# Designing a minibinder against a 5'-deoxynucleotidase

Target, a 5'-deoxynucleotidase from Tremellomycetes: MPADVAQDALTSAAGARGAGGKVLGDLYKSTGNEAVDALAFLHMLERLKLEKRAGWVREGVKKPESVSDHMCRMAIMAMMVPSTAERPLDIPRCVMMALVHDLAEAYVGDFTPLENVPGHVKAELEAKAIDSFLDEMLSGDGNAQARARFRALWEEYEARETPESKLVKDLDRLELALQGVEYERSQGIDTLHPFFGSSIPHLEHPSIRKWGEALMEERKALWEERGRGEEEQRELRGARVGAATDAKKRASGK

Starting binder: SSELAREVLELMEKHRPKFKGNPNYNIAFEIVQIIIKHDDDGDDDDDDYEAVLRAILKYFKKLL

Here is the predicted structure of the unmutated complex.
């Protein structure tokens, strides 16, 4: 089981964990040795490489991407976005933020009841995980600069107030849609309509919207090649209605 | 939802040895505690909380 494997790997690195150390079940506690604690952070990061994206698993995608695969492509996509006088962007900061934004997924894993968790409860759970990662694993004066950098990036992303954080949210949405089309093409998955309804209409940055428009034309052509063009339009229209309802719920909790 | 939250906690505590080492046990425990905190504060998300608590209860009952 993926969650059991991630837990076992972290447990086998237990020499770095210290007394009482259950990382997934109990949050990590500093050993008092900042180098040992920092190694625990590095071992925890492996869980992002092992953690499969829950949405793809739920829809039966074979060999689905990891959370770290998703984060890596987002970071690369950020480097493609222009910074202009009209829309200045700190591109390096967007790259770093993409690599930090899903860090809490190393804690929450594949627990299926999380699908029902209100946004504000999930946010509080994720904040607790981030506090443990940063305060207990990146412990001490030697890790202070790293701790501050990760915290600032994470908090900026969660607040969603800066142009950089909004761009990274756009990248998160578009990367999901891009991967969805790739799975529809490669594996014939036909249940992914909601992922497009929940992402594409919400794109804000002009460059990202252009990519999204091109992607949706690509998807339409794919479904037309398969004789399912009318089905694609019907299902996408239904998914956009459901996404508007979900957006209202997310606004109240996330 | 406080009655349901207590039922979930009772099941989890009663069967703690069976769930030893299951990372989802501690995640579920944290979720229930957060829900109890917000329910005590008069949060008006009671239907959403009930759905989550029932999903957690169902998950662990299947493991018994």

All structures and binding changes here are computed predictions, not measurements.

## Trial 1

Binder loop residue D45 hydrogen-bonds to target H120, and A55 in helix 3 rests on target P113. What do D45->N and A55->S do?

The mutations are predicted to be tolerated, and the starting design remains the baseline. N45 loses the hydrogen bond, while S55 gains one to target N116 and binder N26 gains one to the target's G25 backbone. These changes may offset each other.

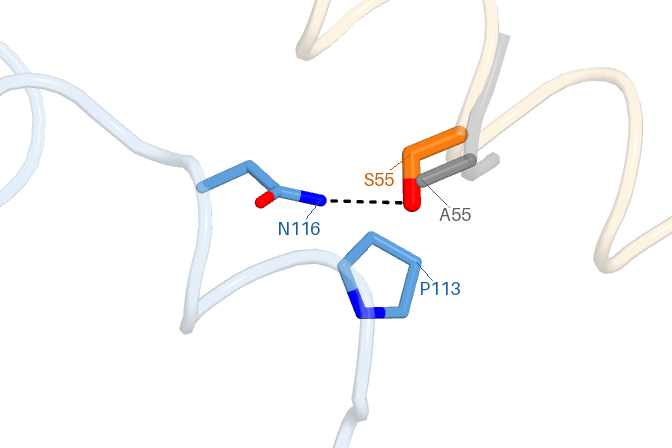
A55->S near target P113 and N116, with the old side chain gray, the new one orange and target residues blue. These views use one predicted model apiece and draw its polar contacts as dashes; the description keeps to bonds found in a majority of the models.

## Trial 2

In binder helix 2, N26 touches target G25, and I31 sits against target F111, L114 and L125. How do N26->S and I31->W fare?

The pair is predicted to be damaging. The binder cannot be placed reliably, perhaps because tryptophan is too large for this hydrophobic patch.

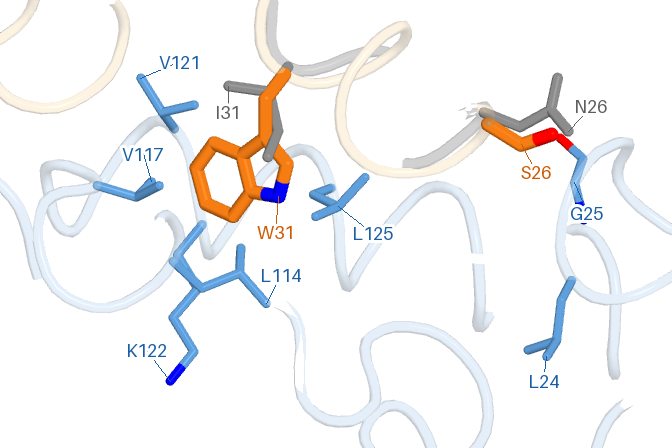
I31->W and N26->S, overlaid on the earlier pose, near target G25, L114 and L125.

## Trial 3

Binder I34 in helix 2 meets target V121, E124 and L125, while I56 in helix 3 meets target F111 and P113. What follows from I34->D and I56->V?

They are predicted to be damaging, and no dependable pose emerges. Aspartate would put a negative charge beside target E124 and two nonpolar residues, a plausible cause.

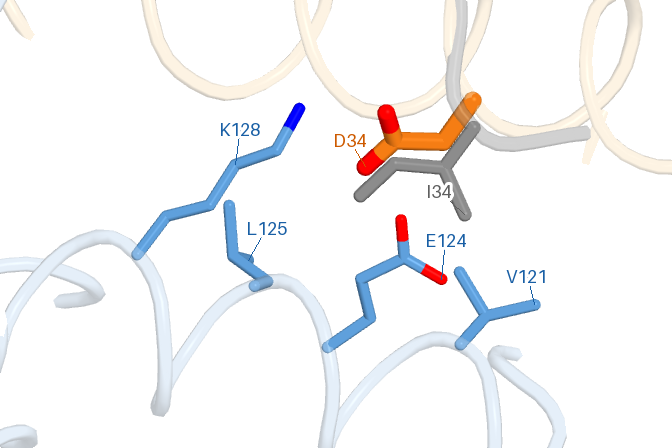
I34->D, overlaid on the earlier pose, near target V121, E124 and L125.

## Trial 4

Binder I34 and I56 have those same contacts, and loop residue D43 grazes target H120. What about I34->L, D43->Y and I56->W?

This combination is predicted to be damaging, leaving the binder's placement uncertain. Altered shape at 34 or bulk at 56 could be responsible, but there are no contacts to judge by.

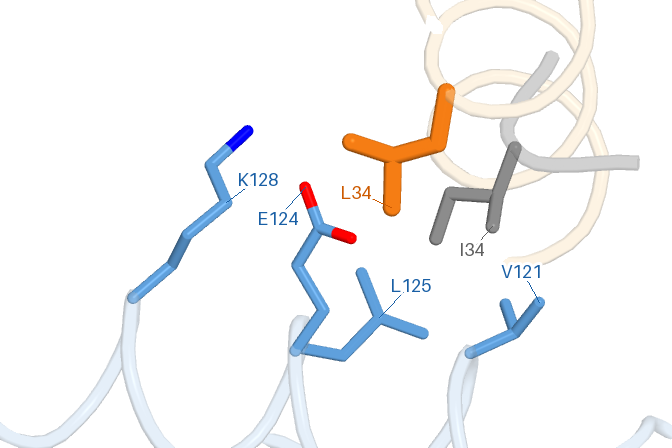
I34->L near target V121, E124, L125 and K128.

## Trial 5

Binder K37 in helix 2 forms a salt bridge with target E124, and F60 in helix 3 leans on target F111. How do K37->M and F60->V compare with the baseline?

They are predicted to be tolerated but are not kept. Both interactions disappear, and the binder shifts, drawing its I27, I31 and I56 off target F111. A new salt bridge from binder R16 to target D26 may compensate.

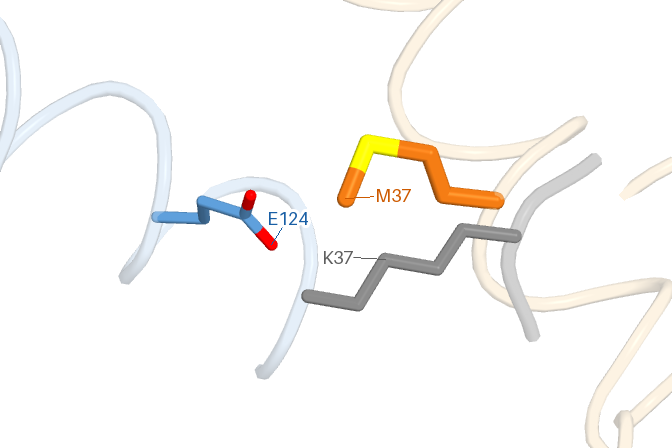
K37->M beside target E124.

## Trial 6

Binder A28, in helix 2, and I56 both touch target F111, with I56 also reaching target P113. What happens with A28->M and I56->V?

Predicted binding holds level, and the baseline stays. In a shifted pose, both new residues merely brush target L114, while binder I27 gains target L125. Since valine can be accommodated at 56, I34->D looks the likelier problem in trial 3.

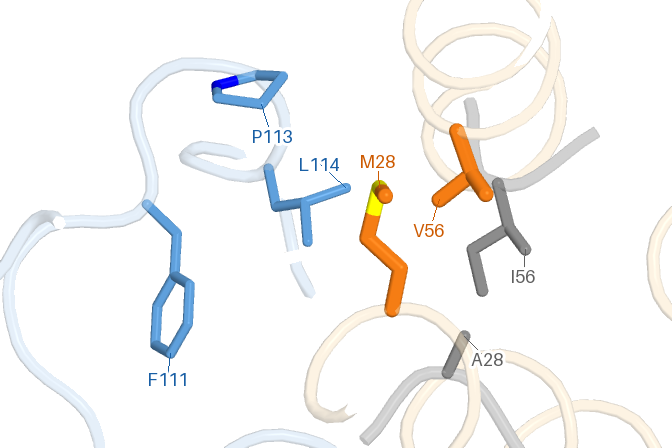
A28->M and I56->V near target F111, P113 and L114.

## Trial 7

Binder I31 and I56 share target F111, while D48 in helix 3 skims target N116, P118 and K249. What comes of I31->F, D48->E and I56->Q?

Together they are predicted to be damaging, with no trustworthy pose. Both aromatic replacements at 31 have accompanied losses, suggesting limited room, though polar Q56 may contribute.

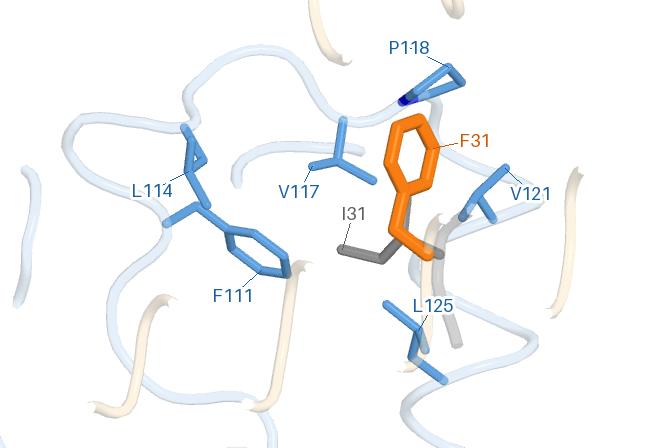
I31->F among target F111, L114, V117 and L125.

## Trial 8

Binder P23 in helix 2 hardly reaches target L24, and V52 in helix 3 lies against target N116 and V117. What do P23->R and V52->A bring?

They are predicted to be strongly advantageous, and this design becomes the baseline. The pose shifts, and R23 forms a salt bridge with target D110, lies along target Y107 and hydrogen-bonds to its backbone. A52 retains target V117. Arginine's new interactions probably outweigh repulsion from nearby target R47, although neither mutation is tested alone.

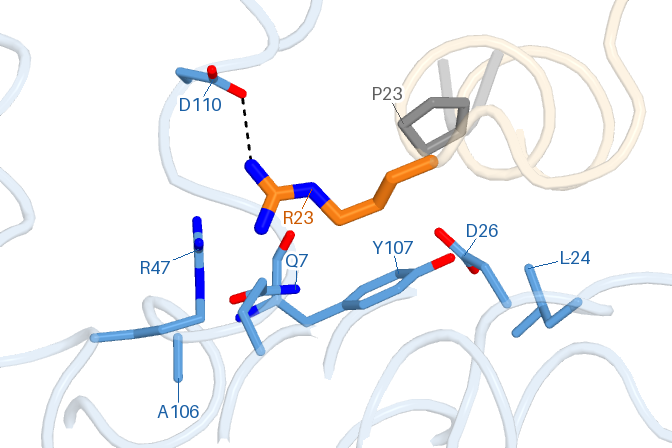
P23->R near target R47, Y107 and D110.

## Trial 9

In helix 2, binder N24 touches target F111, and H38 contacts target H120 and hydrogen-bonds to target E124. Binder A55 now meets target N116. How do N24->Y, H38->Y and A55->S perform?

The set is predicted to be tolerated and is not adopted. Those contacts persist, while Y24 and S55 add hydrogen bonds to target D110 and N116, respectively. Such bonds may only repay the cost of displacing water.

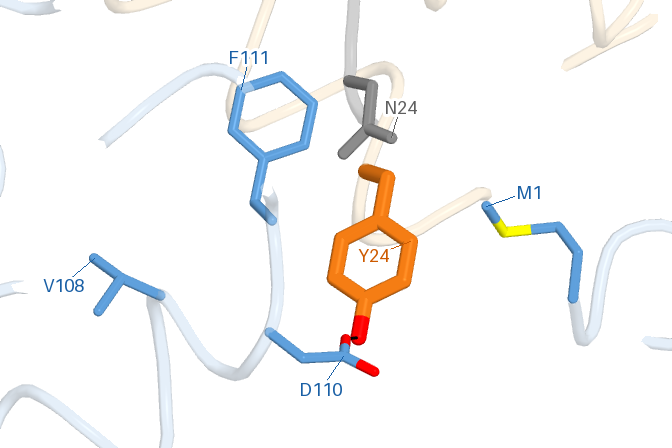
N24->Y near target D110 and F111.

## Trial 10

Binder I27 in helix 2 nestles among target Y107, V108 and F111. Binder A52 touches target V117, and I56 now only grazes target F111 and P113. What results from I27->E, A52->V and I56->E?

They are predicted to be severely damaging, and no reliable pose is found. Placing carboxylates against nonpolar surface is probably costly, though restoring V52 may also matter.

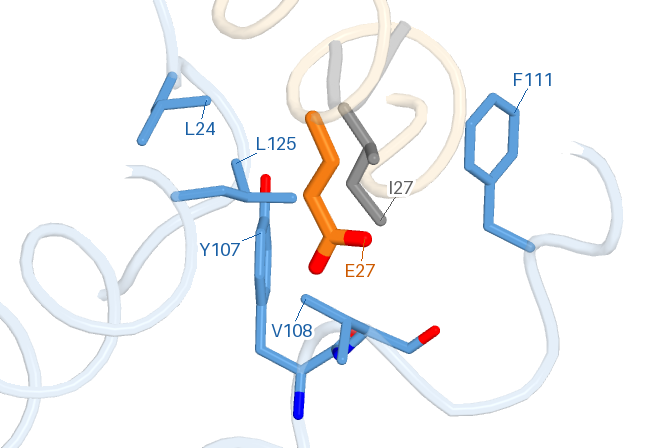
I27->E, overlaid on the earlier pose, near target Y107, V108 and F111.

## Trial 11

Binder N24 and I27 share target F111, and N26 skims target G25, D26 and Y107. Binder E30 touches target L24 and L125 and pairs with target K128. What about N24->H, N26->I, I27->V and E30->Q in helix 2?

The baseline stands, as the set is predicted to be neutral. H24 hydrogen-bonds to target D110 and I26 contacts target T11 and Y107, but V27 loses target V108 and Q30 loses the salt bridge. Gains and losses apparently balance.

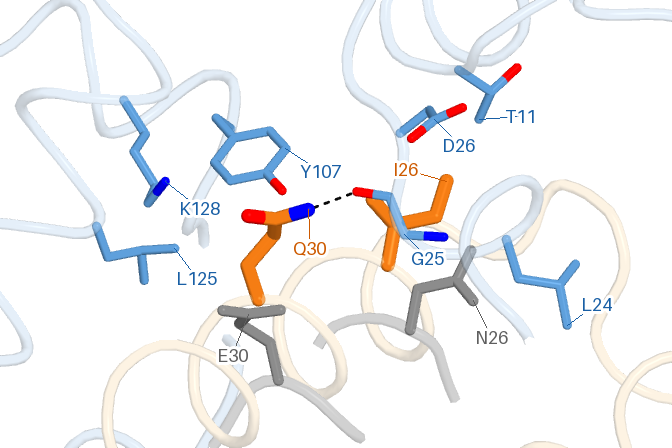
E30->Q and N26->I near target T11, Y107, L125 and K128.

## Trial 12

Binder I34 meets target V121, E124 and L125, while D45 touches target H120 and pairs with target K254. In helix 3, A55 contacts target N116, and Y59 covers target F111 and P113. How do I34->M, D45->N, A55->K and Y59->M fare?

These mutations are predicted to be highly damaging. M34 keeps its neighbors and K55 pairs with target E115, but M59 loses target P113, and the salt bridges from binder positions 37 and 45 vanish. Those losses may explain the drop, though no mutation is isolated.

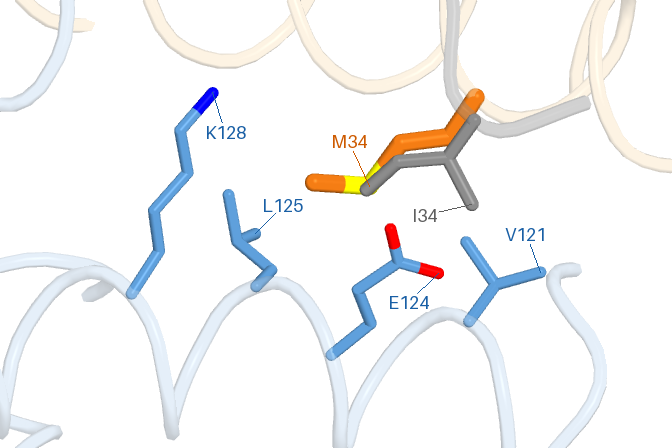
I34->M near target V121, E124, L125 and K128.

## Trial 13

Binder N24 still touches target F111, N26 skims target Y107, and E30 pairs with target K128. A51 in helix 3 brushes target N116. What do N24->H, N26->S, E30->Q and A51->I do?

The set is predicted to be advantageous and enters the baseline. H24 hydrogen-bonds to target D110, and both S26 and Q30 hydrogen-bond to target Y107, while I51 stays peripheral. Trial 11 shared H24 and Q30 but lacked these bonds to Y107, so they may make the difference, as may retaining binder I27.

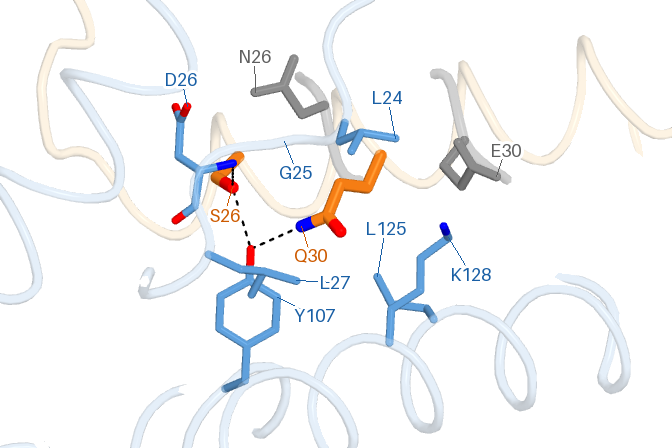
E30->Q and N26->S near target G25, Y107, L125 and K128.

## Trial 14

Binder loop residues K20 and D45 touch target T11 and H120, respectively, and H38 engages target H120 and E124. What follows from K20->E, H38->Y and D45->N?

All three are carried forward, since the combination is predicted to be advantageous. Y38 keeps histidine's partners and adds target V121. E20 and N45 largely disengage, while binder D43 hydrogen-bonds to target H120. The added contacts may help, but H38->Y and D45->N each appeared in neutral trials, so credit is uncertain.

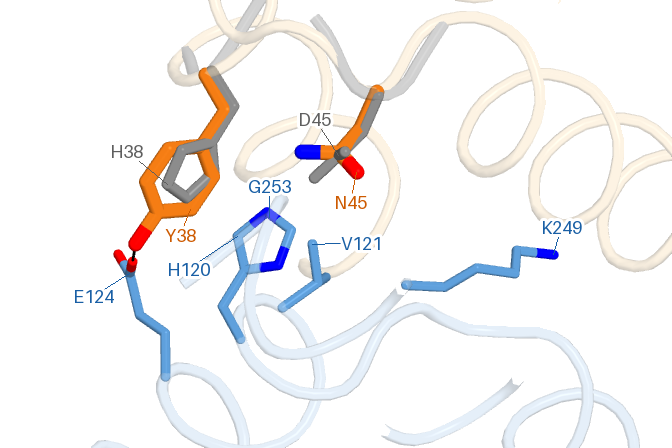
H38->Y and D45->N near target H120, V121 and E124, with the old binder overlaid on the new pose.

## Trial 15

Binder I27 contacts target Y107, V108 and F111, and I34 lies along the target helix from V121 to K128. Binder K37 pairs with target E124, and Y49 in helix 3 engages target P118 and H120. What happens with I27->T, I34->L, K37->E and Y49->F?

The combination is predicted to be strongly damaging. L34 keeps its contacts, but T27 loses target V108, F49 loses the hydrogen bond to target H120, and E37 faces the like charge of target E124. Uncharged M37 was tolerated in trial 5, so repulsion may matter more than the missing salt bridge.

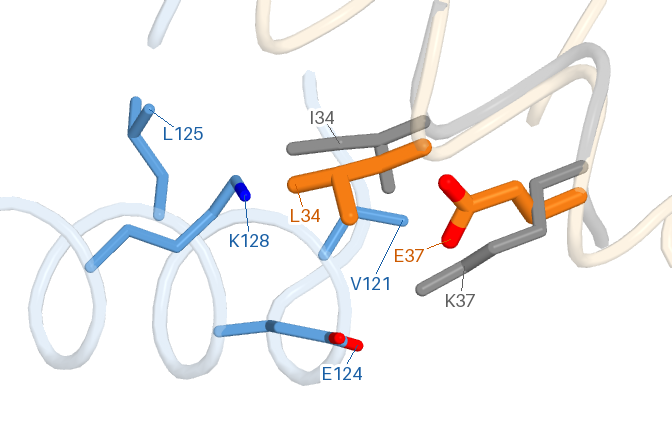
I34->L and K37->E near target V121, E124 and K128, with the old binder overlaid on the new pose.

## What the predictions favor

The best design comes from trial 14 and is predicted to bind far better than the start: SSELAREVLELMEKHRPKFEGNRHYSIAFQIVQIIIKYDDDGDDNDDDYEIALRAILKYFKKLL

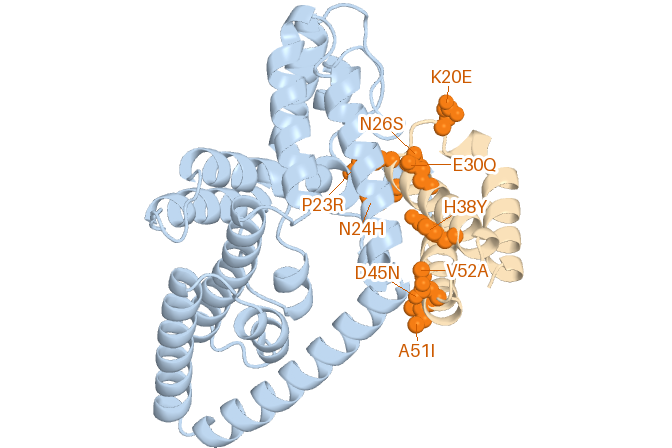
The final complex, with the target pale blue, the binder pale orange and side chains changed from the start as orange spheres.

The predictions favor an aliphatic stripe on binder helix 2, with I27, I31 and I34 covering target Y107, V108, F111, V121 and L125. Polar side chains flank it. At one end, binder R23 and H24 engage target D110, while S26 and Q30 hydrogen-bond to target Y107. At the other, binder K37 and Y38 engage target E124, while D43 and Y49 hydrogen-bond to target H120. Helix 3 adds small alanines at 52 and 55, and Y59 over target F111 and P113.

The predictions disfavor acidic residues at binder positions 27, 34 and 37 and aromatic ones at 31, and every replacement of I34 accompanies a loss. Because the mutations always come in groups, these preferences remain inferences.